# Remodelling a helical minibinder against PrtN

The starting design was a 67-residue minibinder that laid its first and third helices against the pyocin activator protein PrtN from Comamonadaceae.

Target sequence: MSILTQMVLIEKHGLRVDLEGLAKILDTTPPNLRRRISEQTLQIPTYVDGGKRWADIRDVAEYLDARRAEARQMHAHGARGLEVV

Starting binder: QLSPRTRRNERIVDDYLRNGIDDGDEEAGAEAEAAVSSLIDEAVAAGDEDSVRIMRSFLRVLRRLLQ

Computed backbone of the complex, before any changes:
């Protein structure tokens, strides 16, 4: 896990984000996030507090690190010239 | 691959962010501040200017939390 990802996100957003903040981070929309939450397909935990839905920024950072790791694995396979296609 | 010292410092910061902040743990906060400073020193020595800039900006936020 990259502590730098957490540091950047905390410096920019604080310790938690609402759905609008999360949508900006993930380059999507709040309606799309609400749909994913309802369908249980969003891979980031959310919770309700003070009448708003939030995500802990540390969980967001973990998600982004996981996506980066997956992409690096796919790149390594493709970059090897392994005619995988 | 990180050195054992770097891994330890990152764990100290991560533990504070996950637990110590919510608990108001001043000792864990002081340890986290020292750990970030050590990580900055390592990044400076490695010439990693981007990491230094990020961690110094975060250190300012951390110090405000500890006031």
């Amino acid at each position: 896990m990259s502590i730098l990802t957490q540091m950047v996100l905390i410096e920019k957003h604080g310790l938690r984000v609402d759905l609008e903040g999360l949508a900006k981070i993930l380059d999507t929309t709040p309606p799309n996030l609400r749909r994913r939450i309802s369908e249980q397909t969003l891979q980031i935990p959310t919770y309700v507090d003070g009448g708003k839905r939030w995500a802990d920024i540390r969980d967001v950072a973990e998600y982004l690190d996981a996506r980066r790791a997956e992409a690096r694995q796919m790149h390594a396979h493709g970059a090897r010239g392994l005619e995988v296609v | 691959q990180l050195s054992p010292r770097t891994r330890r410092n990152e764990r100290i910061v991560d533990d504070y962010l996950r637990n110590g902040i919510d608990d108001g743990d001043e000792e864990a906060g002081a340890e986290a501040e020292a750990a970030v400073s050590s990580l900055i020193d390592e990044a400076v020595a490695a010439g990693d200017e981007d990491s230094v800039r990020i961690m110094r900006s975060f250190l300012r936020v951390l110090r405000r939390l500890l006031q």

The site centered on a helical stretch near the target's N-terminus. From binder helix 1, Glu10 and Val13 rested on target Ile3, Asp14 hydrogen-bonded to Gln6, and Ile21 met Leu15 in a loop. Binder Leu17 touched target Ile10 and made a backbone hydrogen bond to target Arg58.

From binder helix 3, Ser51 lay against target Leu4, Ile54 against Val8, Met55 against Leu4 and Met7, and Phe58 against Met7 and Ile10. Binder Ser57 and Val61 both touched target Glu11.

All structures and outcomes here come from computation, and no affinity was measured. Each trial altered the working design, the best one so far, and was compared with it.

## Trial 1: Met55 to Tyr

Binder Met55, which lay across target Leu4 and Met7, was replaced by Tyr. The predicted effect was neutral, and the working design stayed as it was. The ring reached the same target residues, suggesting that an aromatic face could cover this hydrophobic patch about as well as a flexible chain.

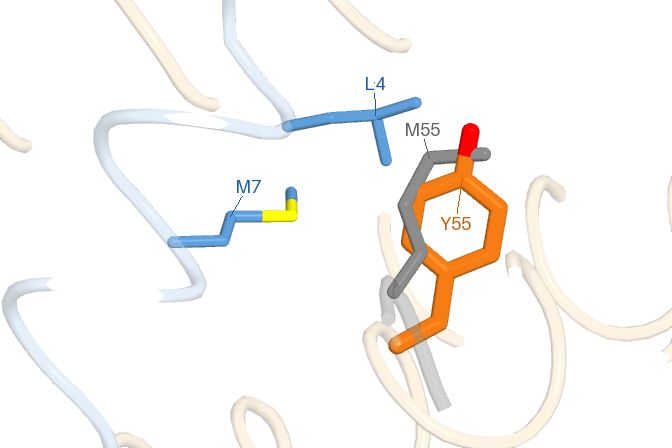
Binder Met55 to Tyr beside target Leu4 and Met7, with the old side chain gray, the new one orange and the target's residues blue. The close-ups each come from a single predicted structure, whose polar contacts are dashed; some don't hold up in repeat predictions, and the text doesn't count them.

## Trial 2: Met55 to Leu and Phe58 to Asn

These helix 3 replacements changed binder Met55, on target Leu4 and Met7, and binder Phe58, on Met7 and Ile10. The pair was computed to be unfavorable and was dropped. No reliable binding arrangement emerged. Putting a small polar amide where a ring had covered hydrophobic residues is a plausible cause, though Leu55 may have contributed.

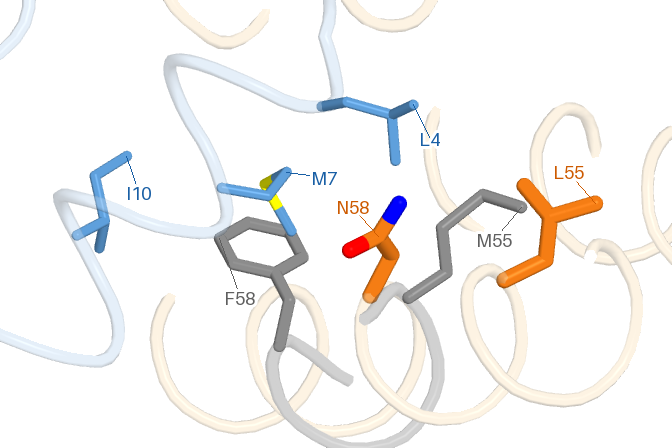
Binder Phe58 to Asn and Met55 to Leu, with target Leu4, Met7 and Ile10.

## Trial 3: Asp14 to Ala and Ser57 to Arg

Binder Asp14 had hydrogen-bonded to target Gln6, while binder Ser57 had rested against Glu11. Together the replacements were predicted to boost binding, and both entered the working design.

Ala14 gave up the hydrogen bond and only grazed target Ile3. Arg57 lay along target Glu11 and formed a salt bridge with it. That charge pairing is an attractive explanation, but alanine also favors helices more than aspartate does, so the credit could be shared.

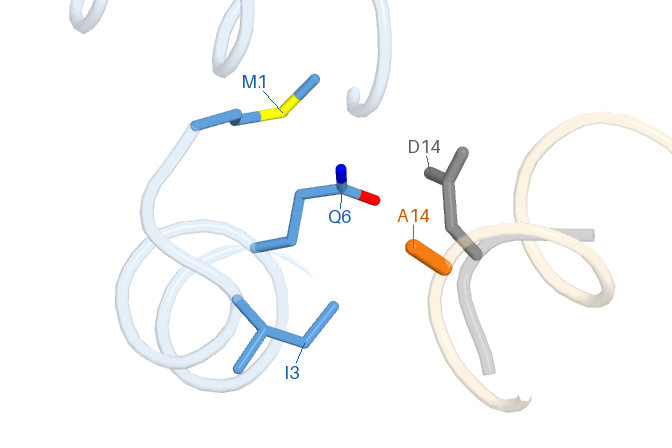
Binder Asp14 to Ala, with target Met1, Ile3 and Gln6.

## Trial 4: Met55 to Arg and Leu65 to Met

Binder Met55 covered target Leu4 and Met7, whereas Leu65, farther along helix 3, had no consistent partner on the target. The result was a predicted loss, so neither replacement was kept. Met65 reached target Leu15, but Arg55 left Leu4 and scarcely met Met7. A charged group probably suited that nonpolar patch poorly.

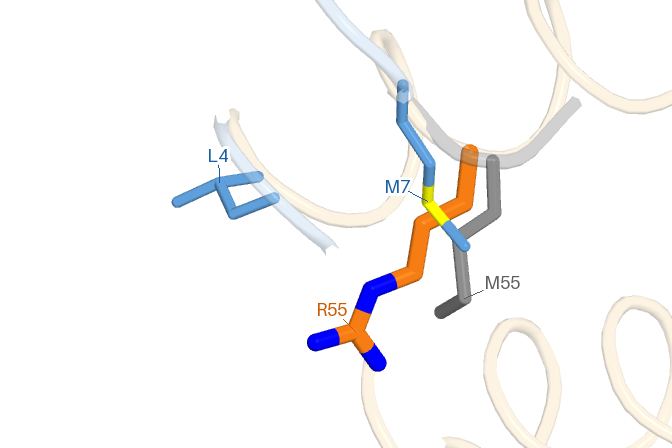
Binder Met55 to Arg, with target Leu4 and Met7.

## Trial 5: Met55 to Tyr and Val61 to Ala

Tyr again replaced binder Met55 over target Leu4 and Met7, while Ala replaced binder Val61 beside Glu11. The predicted effect was positive, and both were carried forward.

Each new residue kept its predecessor's partners, so the contacts alone did not explain the gain. Tyr55 by itself had been neutral, which points toward Ala61, although that comparison used an earlier working design. A smaller, helix-favoring side chain may have sat more comfortably against target Glu11.

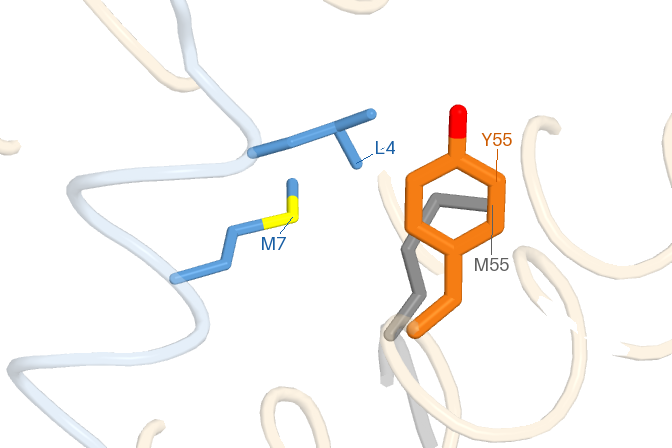
Binder Met55 to Tyr, with target Leu4 and Met7.

## Trial 6: Glu10 to Pro and Leu17 to Lys

In helix 1, binder Glu10 touched target Ile3. Binder Leu17 now lay against target Gln6 and Ile10, with its backbone bonded to target Arg58. Replacing both brought a large predicted loss, and the variant was discarded.

Its position on the target was uncertain. Proline lacks the backbone NH needed for helical hydrogen bonding, and lysine would bring charge to a largely nonpolar contact, so either could have been responsible.

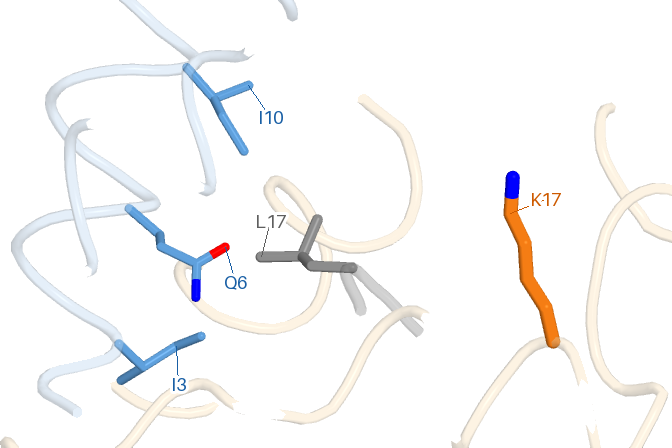
Binder Leu17 to Lys, overlaid on the earlier design's pose, with target Ile3, Gln6 and Ile10.

## Trial 7: Leu66 to Arg

Binder Leu66, near the end of helix 3, made no lasting contact with the target. Its replacement was computed to be favorable, and Arg66 joined the working design. The arginine made no lasting contact either, leaving the gain unexplained by the interface. An indirect effect on the binder's own helix or surface charge is possible.

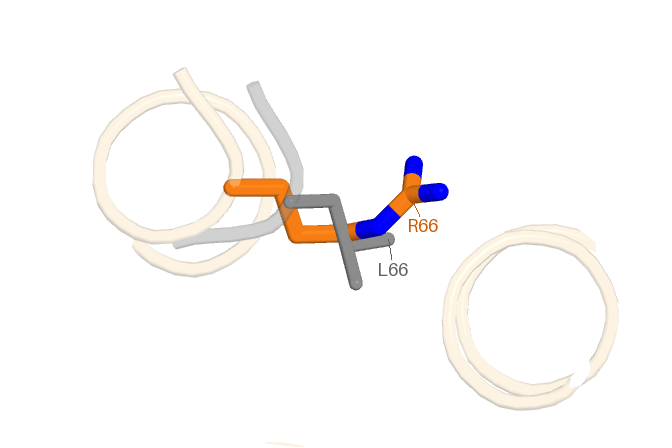
Binder Leu66 to Arg, with no target residue near enough to be drawn.

## Trial 8: Ile54 to Val and Leu65 to Val

Binder Ile54 rested on target Val8, and binder Leu65 had by now settled against Leu15. Shortening both was predicted to diminish binding sharply, and neither change was retained. The model could not place this binder dependably. Valine's shorter reach may have weakened the packing at both sites, and it also suits a helix less well than leucine.

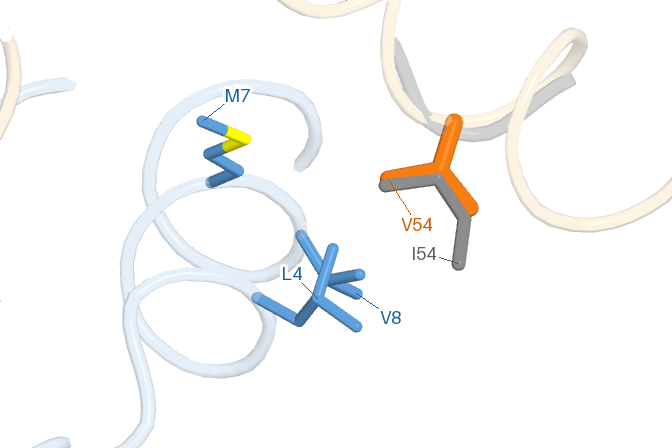
Binder Ile54 to Val, with target Leu4, Met7 and Val8.

## Trial 9: Arg57 to Tyr

This replacement concerned binder Arg57, which packed against target Glu11 and formed a salt bridge with it. The predicted effect was strongly negative, so Arg stayed. Tyr57 still touched Glu11 but could not pair with its charge. Because nothing else was replaced, this supported Arg at position 57 directly, and suggested that its charge mattered more than its bulk.

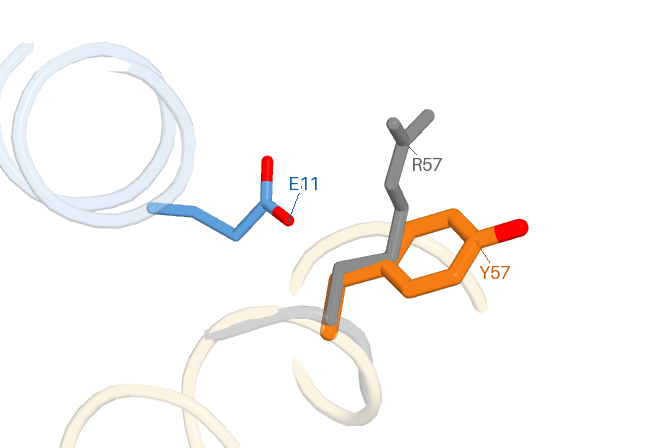
Binder Arg57 to Tyr, with target Glu11.

## Trial 10: Ala14 to Tyr and Ala61 to His

Rings replaced binder Ala14, which just brushed target Ile3, and binder Ala61, which sat against Glu11. The combination was computed to be highly unfavorable and was set aside. No trustworthy complex was obtained. One or both positions may have had too little room for a large side chain.

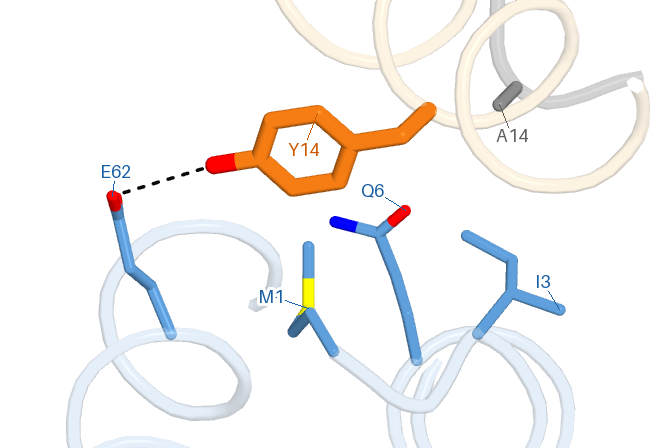
Binder Ala14 to Tyr, with target Met1, Ile3, Gln6 and Glu62.

## Trial 11: Val13 to Glu and Leu17 to Tyr

Binder Val13 lay on target Ile3, and binder Leu17, a helical turn away, met target Gln6, Ile10 and Arg58. A large predicted loss followed, leaving the working design unchanged. The binding geometry was uncertain, so any reason is tentative: Glu13 would put a charge against isoleucine, while Tyr17 might not fit the space leucine had filled.

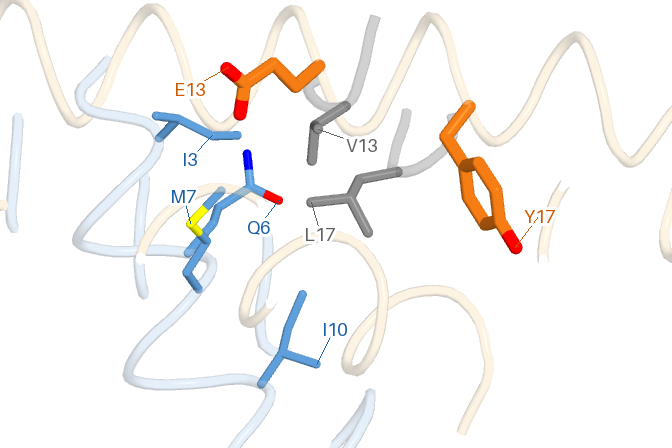
Binder Leu17 to Tyr and Val13 to Glu, overlaid on the earlier design's pose, with target Ile3, Gln6, Met7 and Ile10.

## Trial 12: Phe58 to Trp

Binder Phe58, over target Met7 and Ile10, was exchanged for a larger aromatic. This was predicted to diminish binding greatly, and Phe was retained.

Trp58 kept target Met7 but traded Ile10 for Ile3 and Leu4. Binder Leu17 moved from target Ile10 to Met7, binder Ile54 lost Val8, and Tyr55 lost Leu4. Binder Arg60 gained a salt bridge to target Glu11, and Ala61 reached Ile10. The larger ring apparently shifted the whole interface, and the new contacts did not compensate.

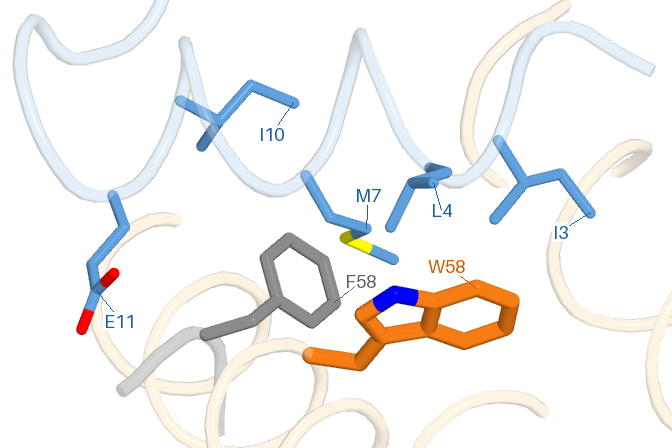
Binder Phe58 to Trp, with target Ile3, Leu4, Met7, Ile10 and Glu11.

## Trial 13: Val13 to Leu and Arg57 to Ser

Binder Val13 touched target Ile3, and binder Arg57 held the salt bridge to Glu11. The predicted effect of replacing them was negative, and the pair was rejected.

Leu13 reached target Met7 as well as Ile3, while Ser57 touched and hydrogen-bonded to Glu11. Binder Ile54 moved from target Val8 to Leu4, which Tyr55 no longer touched. Losing the charge pair would fit the result with Tyr57, but the part played by Leu13 remained unknown.

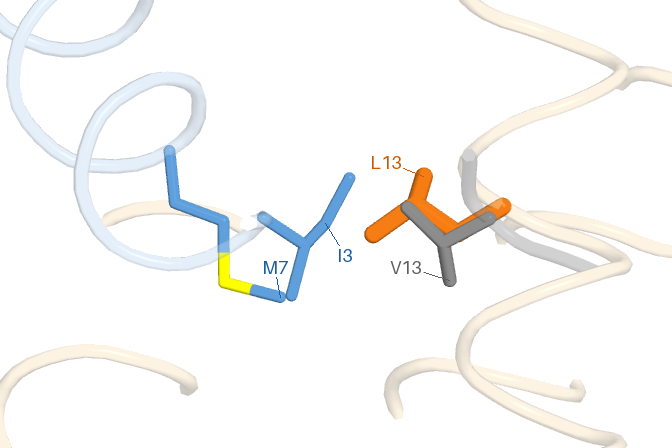
Binder Val13 to Leu, with target Ile3 and Met7.

## Trial 14: Ser51 to Met and Val52 to Ala

At this stage neither binder Ser51 nor Val52, early in helix 3, touched the target consistently. Replacing them gave a predicted gain, and both changes passed into the working design.

Met51 reached target Leu4, while Ala52 made no regular contact. Binder Ile54 lost target Val8, and Tyr55 lost Leu4. The long hydrophobic methionine may have taken over the covering of Leu4, though Ala52 could also have helped by favoring the helix.

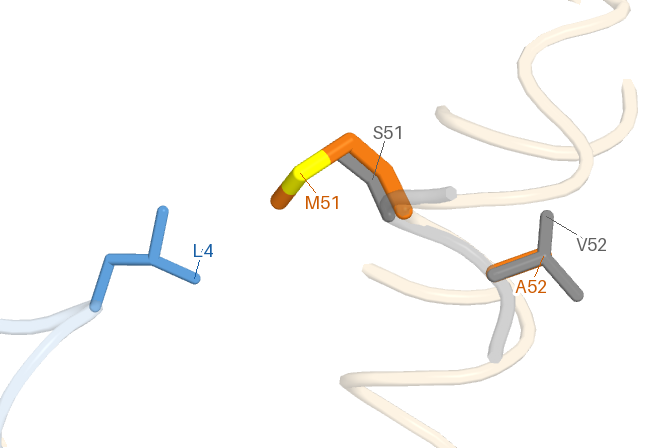
Binder Ser51 to Met and Val52 to Ala, with target Leu4.

## Trial 15: Tyr55 to Phe and Phe58 to Tyr

This swap removed a hydroxyl from binder Tyr55, on target Met7, and added one to binder Phe58, on Met7 and Ile10. It was computed to be very unfavorable and was not adopted. No convincing pose was found. A hydroxyl at position 58 may have been hard to fit among hydrophobic neighbors, but the effect of Phe55 could not be separated from it.

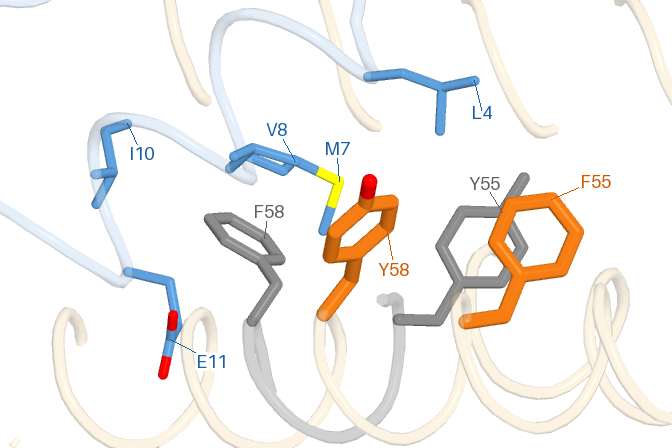
Binder Phe58 to Tyr and Tyr55 to Phe, with target Leu4, Met7, Val8, Ile10 and Glu11.

## Trial 16: Glu10 to Asp and Ala14 to Pro

Binder Glu10 rested on target Ile3, which binder Ala14 touched only lightly. The replacements produced a steep predicted loss and were discarded. The binder had no well-defined placement. Proline probably disturbed helix 1, and aspartate is both shorter and less suited to helices than glutamate.

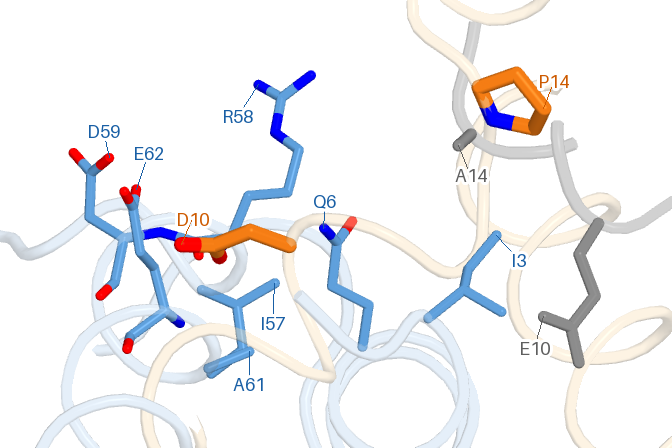
Binder Ala14 to Pro and Glu10 to Asp, overlaid on the earlier design's pose, with target Ile3, Gln6, Ile57, Arg58, Asp59, Ala61 and Glu62.

## Trial 17: Ile21 to Asp and Ala61 to Tyr

Binder Ile21 lay against target Leu15, and binder Ala61 against Glu11. The predicted effect was severely negative, so both original residues stayed. The modelled complex was too uncertain to read contacts from. Asp21 would place a charge beside leucine, and Tyr61 might have crowded the interface, as suspected for His61.

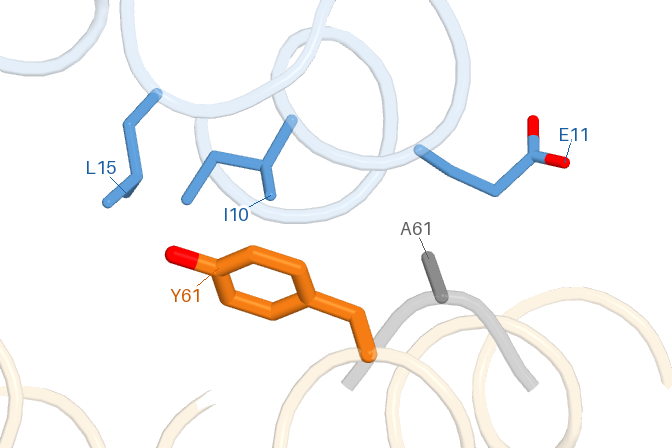
Binder Ala61 to Tyr, with target Ile10, Glu11 and Leu15.

## Trial 18: Glu10 to Trp and Leu39 to Phe

Aromatics replaced binder Glu10, on target Ile3, and binder Leu39, which grazed target Met7 from helix 2. They were predicted to diminish binding substantially and were not kept.

Trp10 covered target Ile3 and Met7, Phe39 pressed on Met7, and binder Ala14 drew closer to Ile3. However, binder Val13 lost target Ile3, and Leu17 lost Ile10. The added bulk seems to have displaced established packing.

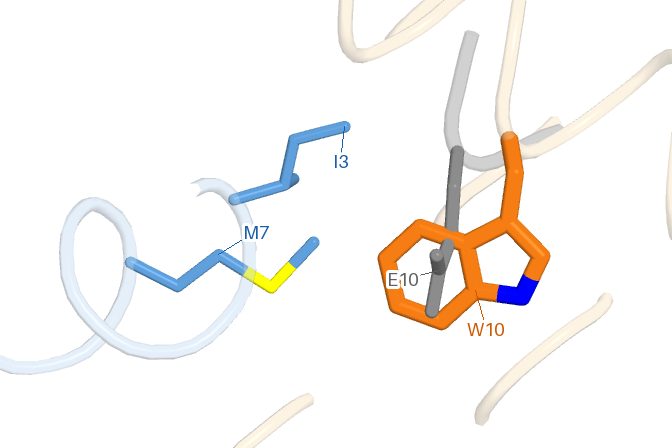
Binder Glu10 to Trp, with target Ile3 and Met7.

## The resulting design

The best design overall came from trial 14 and represented a large predicted gain over the start. It carried Asp14 to Ala, Ser51 to Met, Val52 to Ala, Met55 to Tyr, Ser57 to Arg, Val61 to Ala and Leu66 to Arg.

Final binder: QLSPRTRRNERIVADYLRNGIDDGDEEAGAEAEAAVSSLIDEAVAAGDEDMARIYRRFLRALRRLRQ

Its interface was modelled with confidence, and included a salt bridge from binder Asp22 to target Arg58.

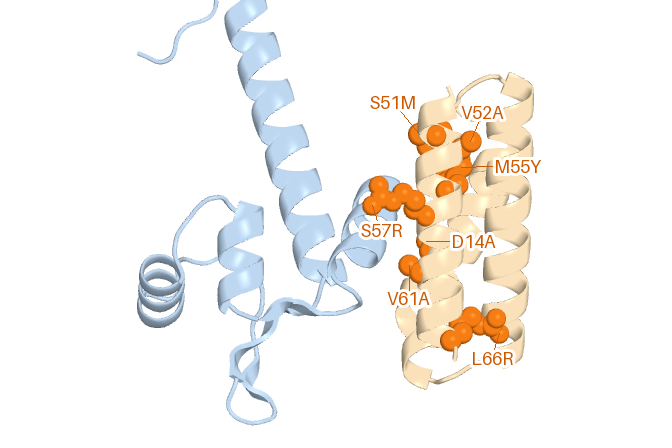
The final complex, with the target pale blue, the binder pale orange and side chains that differ from the start as orange spheres.

## What this target wants from a binder

The predictions favored closely fitted hydrophobic cover for the target's N-terminal helix. On binder helix 3, that meant Phe58 over target Met7 and Ile10, Tyr or Met at 55 beside Met7, Met51 and Ile54 on Leu4, and Leu65 on Leu15. On helix 1, the favored design kept Glu10 and Val13 on target Ile3, Leu17 on Gln6 and Ile10, and Ile21 on Leu15.

At target Glu11, the predictions favored a positive partner, binder Arg57, with a small Ala61 nearby. They also favored Arg66, for reasons the contacts did not reveal.

They disfavored Trp at binder position 58 and Tyr at 57, each tested alone. Paired replacements gave less certain warnings against proline in helix 1, charged or polar groups on the hydrophobic contacts, shorter side chains at 54 and 65, and large rings at 10, 14, 17, 39 or 61.